User: The target is translation elongation factor EFTu-like domain-containing protein.

Target sequence: MESWEEEIGQVDHFYSHAHIAGIWLKNGKLKLGDRVHIKGHTTDFEETVTSMQVEHMDVREAKPGMHVGIPVHDKVREHDRVFIIHQ

Starting nanobody binder: EVQLVESGGGLVQPGGSLRLSCAASGFTFSNYVMSWVRQAPGKGLEWVATIFADGIHKYYVDSVKGRFTISRDNAKKSLYLQMNSLRAEDTAVYYCARIGFGILSDNDLDLIDHRGQGTLVTVSS

The predicted pose of the binder on its target:
Amino acid sequence: MESWEEEIGQVDHFYSHAHIAGIWLKNGKLKLGDRVHIKGHTTDFEETVTSMQVEHMDVREAKPGMHVGIPVHDKVREHDRVFIIHQ
Amino acid sequence: EVQLVESGGGLVQPGGSLRLSCAASGFTFSNYVMSWVRQAPGKGLEWVATIFADGIHKYYVDSVKGRFTISRDNAKKSLYLQMNSLRAEDTAVYYCARIGFGILSDNDLDLIDHRGQGTLVTVSS
């Protein structure tokens, strides 16, 4: 089966010292283990969501309308688009 | 309860080396991004280094790159900071910090959800 991507939200902040992306989930749901693709003018990489928090609490999933934090291995910028990769 | 206990501080001469340790308990250490932060006398908290749960991805402030190495041992629930080529400006209380995320804040320091009591490093002739 071919992979496809679903746009689920955008980066709303990058915490450069802790290397955490803050992501606003517009329409999509995010779960632990999901593969995301973050794309922007200077940004293009994939990240597996190995941990995430909402309001300082570890969560296994985050729903549309939530702001979620995840560790990211590369820099992101405000308004970078976040996609979930489906197999 | 979350506990972080720093050790290994002391008095060293400029150019010397020191290794800090942090013992963690009360949480699943292997799931958390961890950092070292420091506070020089009369100054605010300053980031030093961050390490991801995988022990591989590491990030340093420019003033310590090439001199300091952050590491962790998830089996021992321990965080380390190897400090080489120490300078007078490295004098500070060093804190082990657990990083929480998912905050709506402009200030990176607000991501520190727990830190220890600190260990003093004094670099002086």

The structures and binding effects discussed here, however plausible, are computed rather than measured.

With binder mutations Tyr32→Phe, Tyr59→Arg and Leu104→Val, is binding tightened or loosened?

Model: Greatly loosened, by the look of the prediction, and no reliable pose emerges. Originally, Tyr32 hydrogen-bonds to target Asp58, Tyr59 rests on target His19 and bonds to the His73 backbone, and Leu104 meets target His67. Removing both tyrosine hydroxyls may cost those bonds. The start remains the running best.

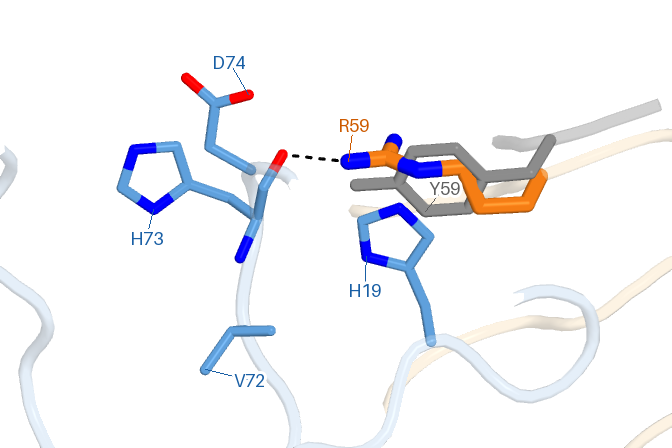
Tyr59→Arg near target His19 and His73, with the old side chain gray, the new one orange and target residues blue. Each close-up shows one of several predicted models, with close polar atoms joined by dashes; a bond that most other predictions lack is treated as absent in the text.

User: Does combining Thr50→Gln, Phe52→Leu, Tyr59→His and Ile99→Leu favour binding or disfavour it?

Model: Strongly disfavours it, as modelled, leaving the pose uncertain. The binder's CDR2 loop may lose its fit, since Thr50 bonds to the target's His17 backbone while Phe52 and Tyr59 both lie against target His19.

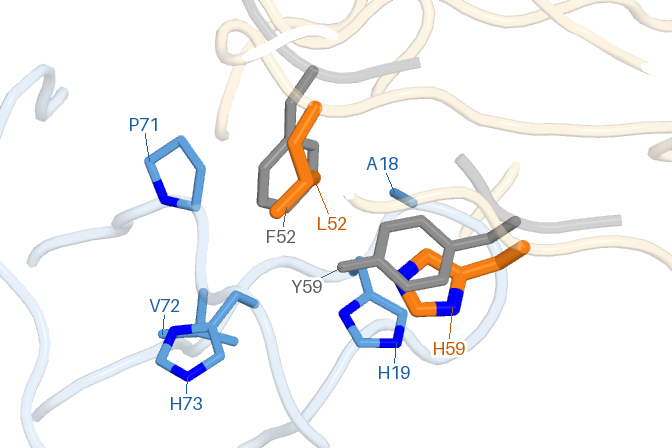
Phe52→Leu and Tyr59→His near target His19 and Pro71.

User: Hypothetically, would Ile99→Phe and Leu111→Phe make binding worse or better?

Model: Much worse is the prediction, with no dependable pose. Ile99 grazes target Ala18 and Ile20, and Leu111 sits against target Tyr15 and Ile20. Two rings may overcrowd this hydrophobic patch.

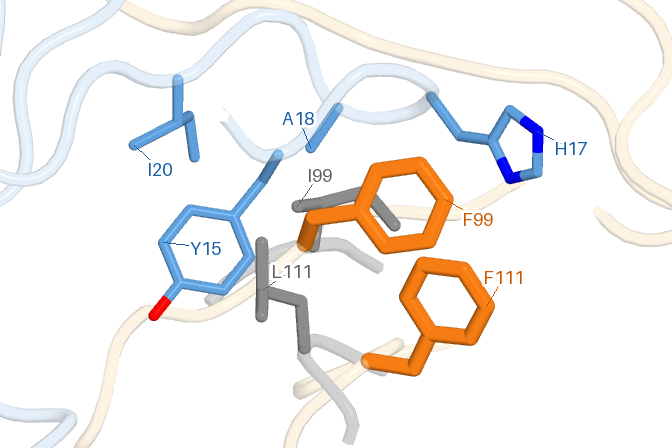
Ile99→Phe and Leu111→Phe near target Tyr15, Ala18 and Ile20.

User: With Ser105→Met and Asp108→Asn, does the binder become less sticky?

Model: No, it is predicted to become stickier, and this design becomes the running best. The contacts don't readily explain why: both CDR3 positions lose their hydrogen bonds to the target's Tyr15–His17 stretch. Elsewhere, binder Trp47 gains a bond to the target's His17 backbone, binder Ile99 settles on target Ala18, and binder Phe101 trades some packing for target Tyr15.

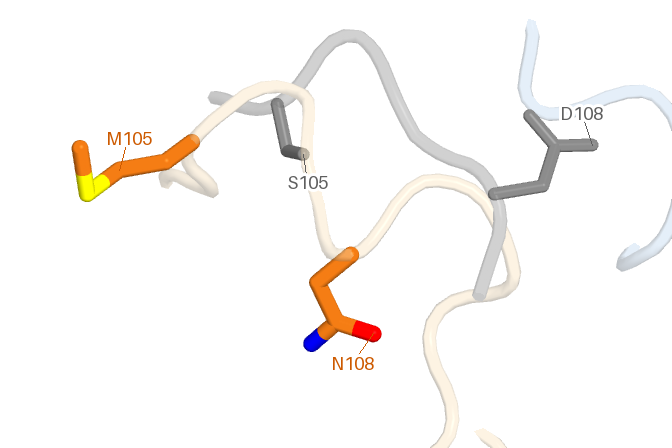
Ser105→Met and Asp108→Asn, with the old binder laid onto the new pose.

User: Is adding Tyr59→Lys, Ile103→Trp and Leu111→Val an upgrade or a downgrade?

Model: A steep predicted downgrade, without a trustworthy pose. Lysine removes the ring against target His19, tryptophan may crowd target His67, and valine may be too short to cover target Tyr15, Ala18 and Ile20.

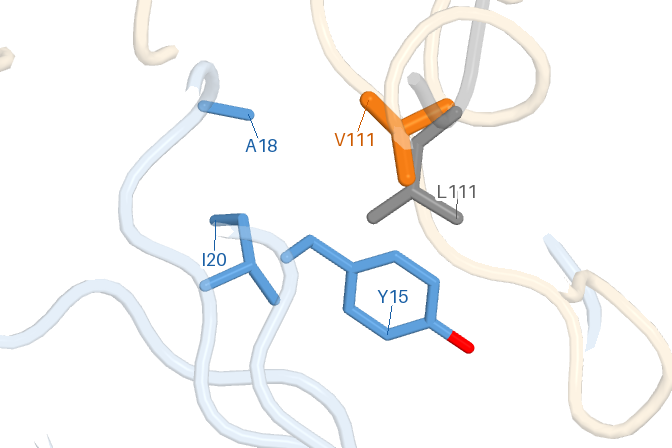
Leu111→Val near target Tyr15, Ala18 and Ile20.

User: Any binding benefit from Tyr32→Gln, Phe52→Arg, Ile103→Gly and Met105→Ser?

Model: Yes, a predicted benefit, and all four enter the running best. Arg52 keeps phenylalanine's contact with target Pro71 and adds a salt bridge to target Glu47. Gln32 hydrogen-bonds to target Asp58, where tyrosine only packs in the preceding best. Ser105 regains its backbone bond to target Tyr15, and binder Leu104 takes over from Ile103 against target His67. Better polar pairing may help, though no mutation is isolated.

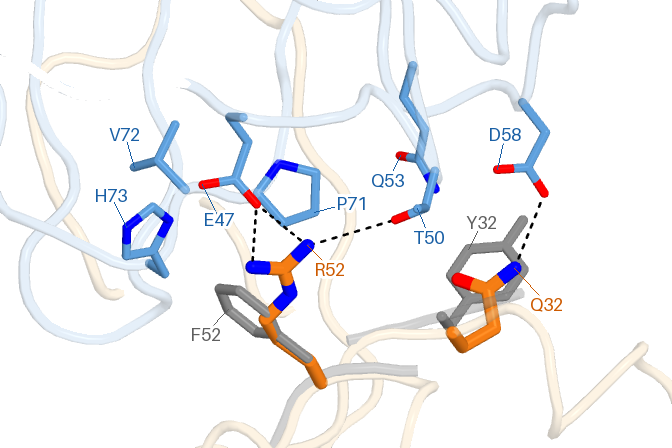
Phe52→Arg and Tyr32→Gln near target Glu47, Asp58 and Pro71.

User: With Phe101→Arg and Ser105→Tyr, is binding tightened or loosened?

Model: Sharply loosened in the prediction, with no convincing pose. Phe101 nestles among target Ile20, Met52, Gln53, Gly69 and Pro71, a largely nonpolar site that probably suits charged arginine poorly. Tyrosine also adds bulk beside target Tyr15.

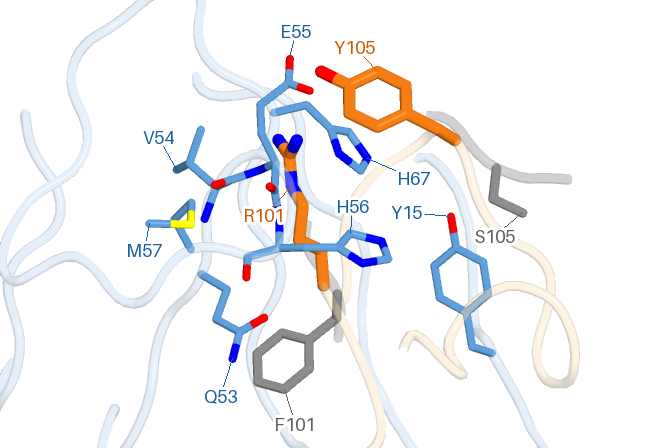
Phe101→Arg and Ser105→Tyr laid onto the earlier pose, near target Tyr15 and Gln53.

User: Does Thr50→Arg with Gly102→Tyr favour binding or disfavour it?

Model: It is expected to disfavour it heavily, and the new contacts are uncertain. Thr50 bonds to the target backbone at His17, as Gly102 does at Glu55. Such close approaches probably leave little room for large side chains.

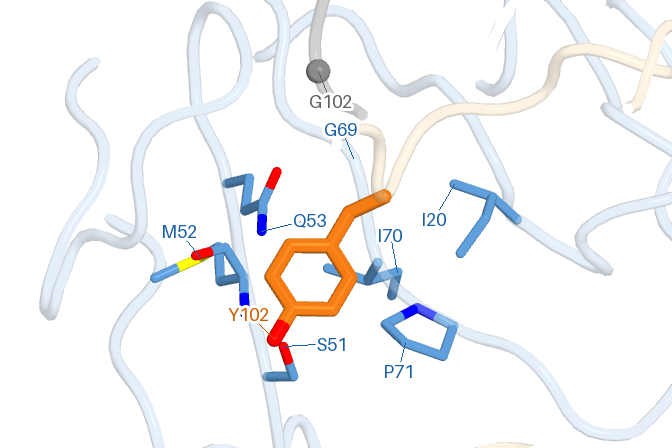
Gly102→Tyr laid onto the earlier pose, near target Ile20, Gln53 and Pro71.

User: Would Tyr59→Arg and Ile99→Leu make binding worse or better?

Model: Far worse, as computed, with the pose unresolved. Tyr59 lies on target His19 and now bonds to the target's Val72 backbone, whereas Ile99 hardly reaches the target. Losing the ring is a plausible cause, but leucine may contribute.

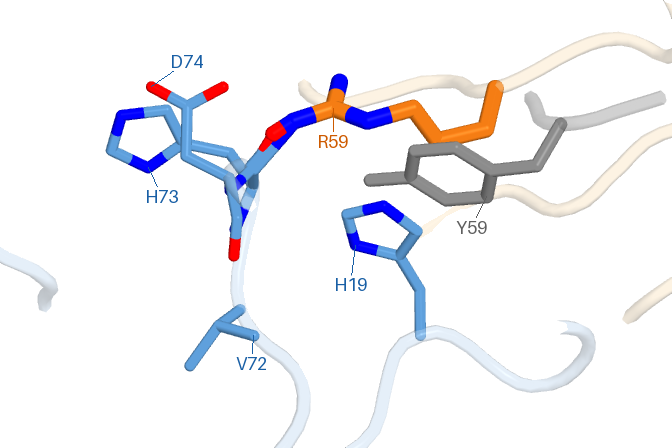
Tyr59→Arg near target His19, Val72 and His73.

User: With Phe101→Glu, Gly102→Val and Asn108→Val, does the binder become less sticky?

Model: Yes, far less sticky by prediction, and it has no reliable placement. Glutamate brings charge to phenylalanine's nonpolar site, and Val102 may strain the loop. Val108 lacks the side-chain hydrogen bonds that Asn108 now makes to the target backbone at Ser16 and His17.

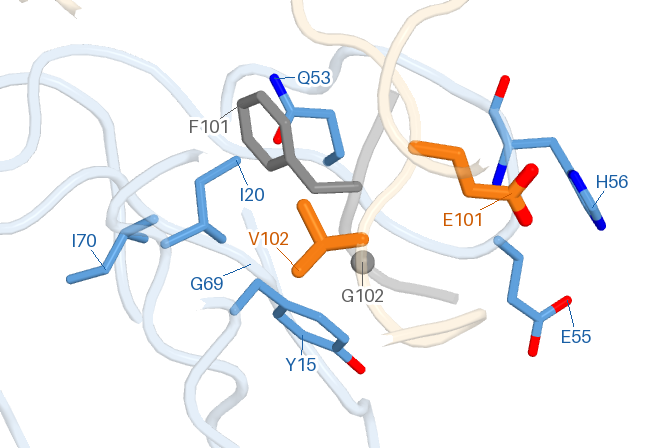
Phe101→Glu and Gly102→Val near target Ile20, Gln53 and Glu55.

User: Is the design with Ile99→Tyr, Phe101→Thr, Gly103→Asn and Asp106→Tyr an upgrade or a downgrade?

Model: A large modelled downgrade, lacking a credible pose. Threonine probably cannot fill phenylalanine's space, while the other mutations enlarge residues that only skim the target.

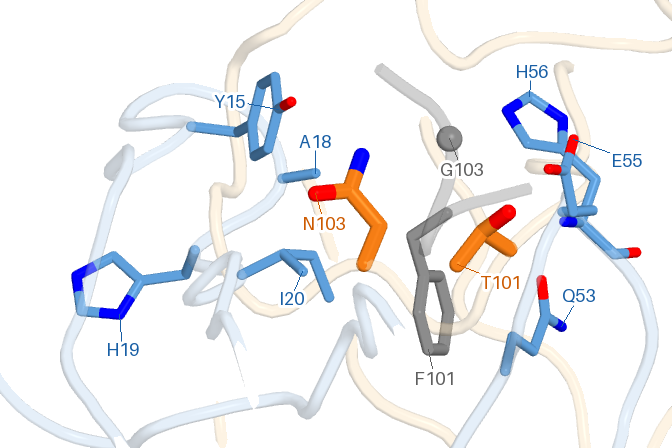
Phe101→Thr and Gly103→Asn laid onto the earlier pose, near target Ile20 and Glu55.

User: Any binding benefit from Arg52→Ser, Gly100→Ala, Phe101→Pro and Asn108→Asp?

Model: None; the set is a major predicted liability. Ala100 gains a backbone bond to target His56, but Ser52 loses the salt bridge, Pro101 misses target Met52 and Pro71, and Asp108 merely brushes target Tyr15.

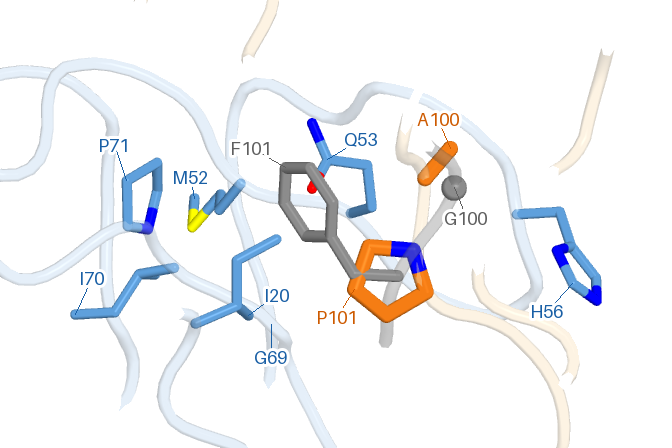
Phe101→Pro and Gly100→Ala near target Met52, His56 and Pro71.

User: With Ile56→Val, Leu104→Ile and Asn108→Asp, is binding tightened or loosened?

Model: Tightened, the prediction suggests, making this the running best. Asp108 keeps asparagine's bonds to the target backbone and adds one to the target's His17 side chain, a good partner for a carboxylate. Ile104 still meets target His67, and binder position 56 still makes no lasting contact. Binder Asp113 gains contact with target His56, while binder Trp47 loses its hydrogen bond. The credit cannot be divided.

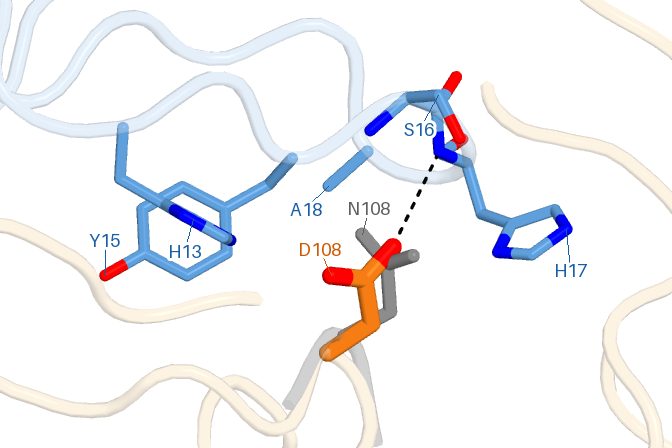
Asn108→Asp near target Tyr15, Ser16 and His17.

User: Does combining Gln32→Tyr, His57→Phe, Phe101→Pro and Ser105→Asp favour binding or disfavour it?

Model: Strongly disfavours it in the model, and no clear pose results. Proline removes both the aromatic ring and a backbone hydrogen-bond donor, which may unseat the loop. Gln32's bond to target Asp58 and Ser105's to target Tyr15 are also at risk.

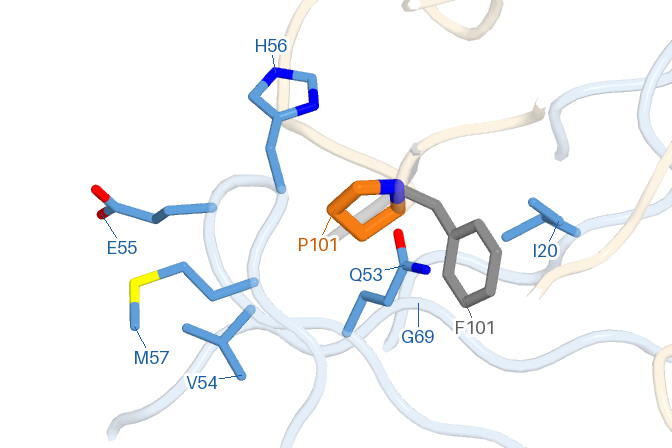
Phe101→Pro near target Ile20, Gln53 and Gly69.

User: Hypothetically, would Thr50→Met and Phe101→Ser make binding worse or better?

Model: Much worse, by prediction, with placement in doubt. Methionine lacks threonine's hydroxyl for the target's His17 backbone, and serine is probably too small and polar to replace phenylalanine.

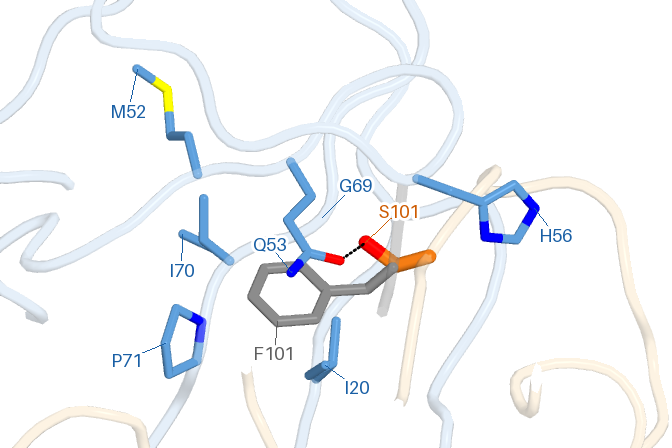
Phe101→Ser near target Ile20, Met52 and Pro71.

User: With Thr50→Val, Gly100→Asp and Gly103→His, does the binder become less sticky?

Model: Yes, less sticky, as modelled. Val50 still touches target Ala18 but loses the bond to target His17. Asp100 and His103 engage target His56, while the loop's backbone bonds to target His67 disappear. The new contacts apparently don't repay those losses.

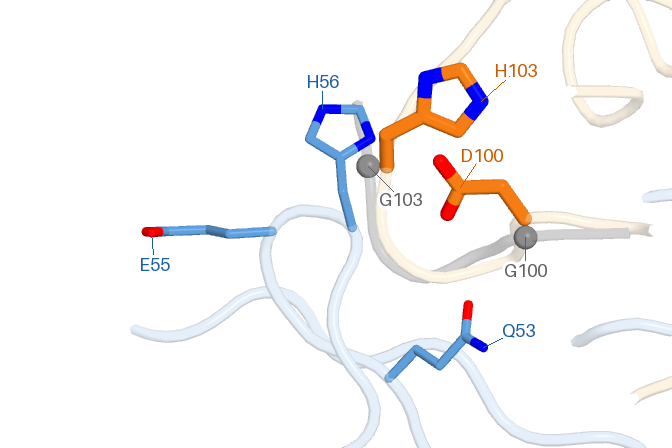
Gly103→His and Gly100→Asp near target Gln53, Glu55 and His56.

User: Is the design with Tyr59→Leu, Gly102→Ala, Gly103→Ala and Ser105→His an upgrade or a downgrade?

Model: A severe predicted downgrade. Leu59 retains contact with target His19, but CDR3 loses backbone bonds to target Glu55, His67 and Tyr15, and binder Phe101 loses part of its packing. Even methyl groups may disturb the shape that the glycines allow.

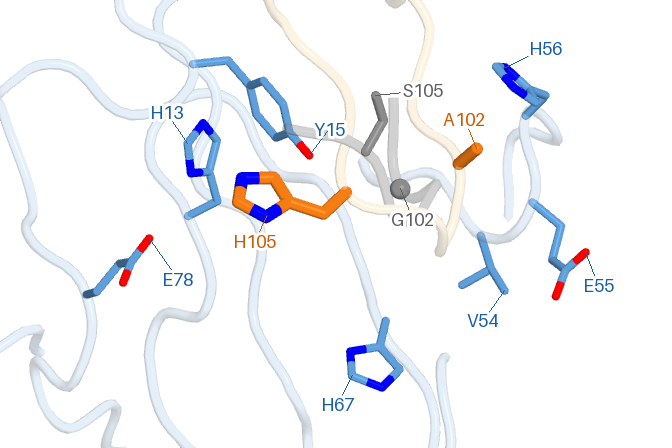
Gly102→Ala and Ser105→His near target Tyr15, Glu55 and His67.

User: Any binding benefit from Tyr59→Arg, Ile99→Tyr, Phe101→His and Leu111→Lys?

Model: None; they are a serious computed liability, with no settled pose. Charged side chains replace those resting on target His19 and Tyr15, and histidine may be too polar for phenylalanine's site.

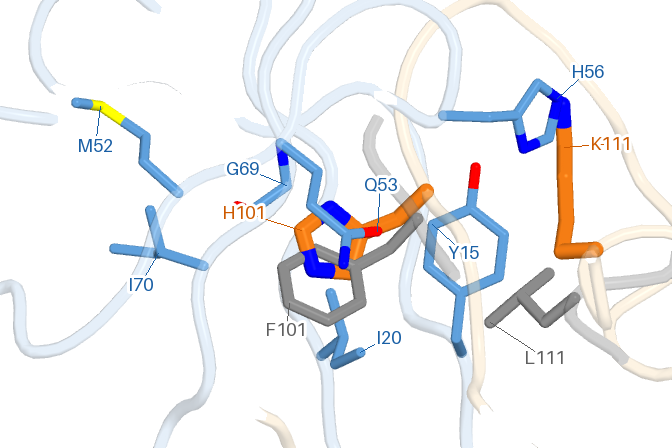
Phe101→His and Leu111→Lys near target Tyr15, Ile20 and Met52.

User: With Phe101→Pro, Leu111→Trp and Asp113→Glu, is binding tightened or loosened?

Model: Greatly loosened, judging by the prediction. The pose shifts: Pro101 misses target Met52 and Pro71, Trp111 meets target His56 instead of Tyr15, and Glu113 loses aspartate's bond to target His56. Binder Gly102 and Gly103 lose their backbone bonds too. A new salt bridge from binder Arg98 to target Asp58 apparently cannot compensate.

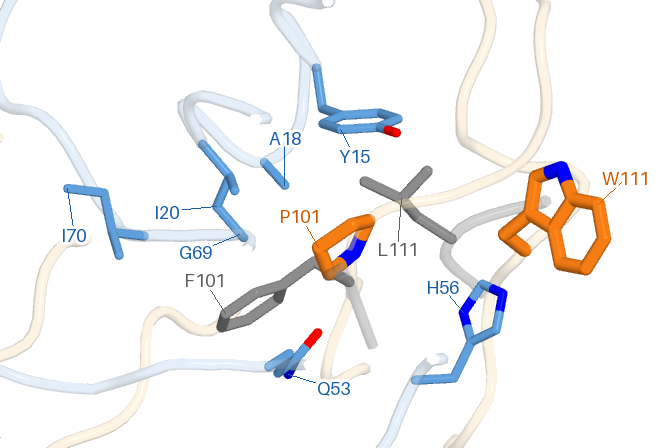
Phe101→Pro and Leu111→Trp near target Tyr15, Ile20 and His56.

User: Which design is best overall?

Model: The one made by adding Ile56→Val, Leu104→Ile and Asn108→Asp. It is predicted to bind far better than the start, with a confidently modelled interface. Because positions 105 and 108 revert, its net mutations are Tyr32→Gln, Phe52→Arg, Ile56→Val, Ile103→Gly and Leu104→Ile.

Final sequence: EVQLVESGGGLVQPGGSLRLSCAASGFTFSNQVMSWVRQAPGKGLEWVATIRADGVHKYYVDSVKGRFTISRDNAKKSLYLQMNSLRAEDTAVYYCARIGFGGISDNDLDLIDHRGQGTLVTVSS

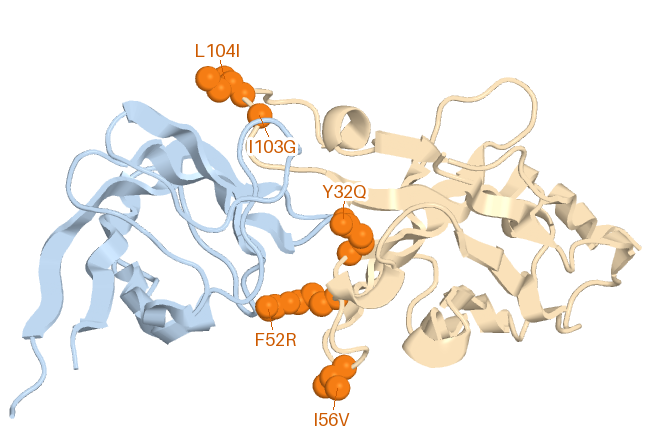
The final complex, with the target pale blue, the binder pale orange and side chains that differ from the start as orange spheres.

User: What does this target want from a binder?

Model: Every design changes several residues, so single-position preferences are inferences. The predictions favour binder Phe101 in the largely nonpolar site around target Ile20, Met52 and Pro71, followed by Gly102 and Gly103, whose backbones reach target Glu55 and His67. Aliphatic side chains at binder positions 104 and 111 cover target His67 and Tyr15, and binder Tyr59 covers target His19.

Around that core, they favour matched polar partners: binder Thr50 and Asp108 for the target's His17 loop, Arg52 for target Glu47, Gln32 for target Asp58 and Asp113 for target His56.

They disfavour designs that put charged, polar or smaller residues at binder position 101, add a side chain at 102, or replace binder Thr50, Tyr59, Ile99 or Leu111.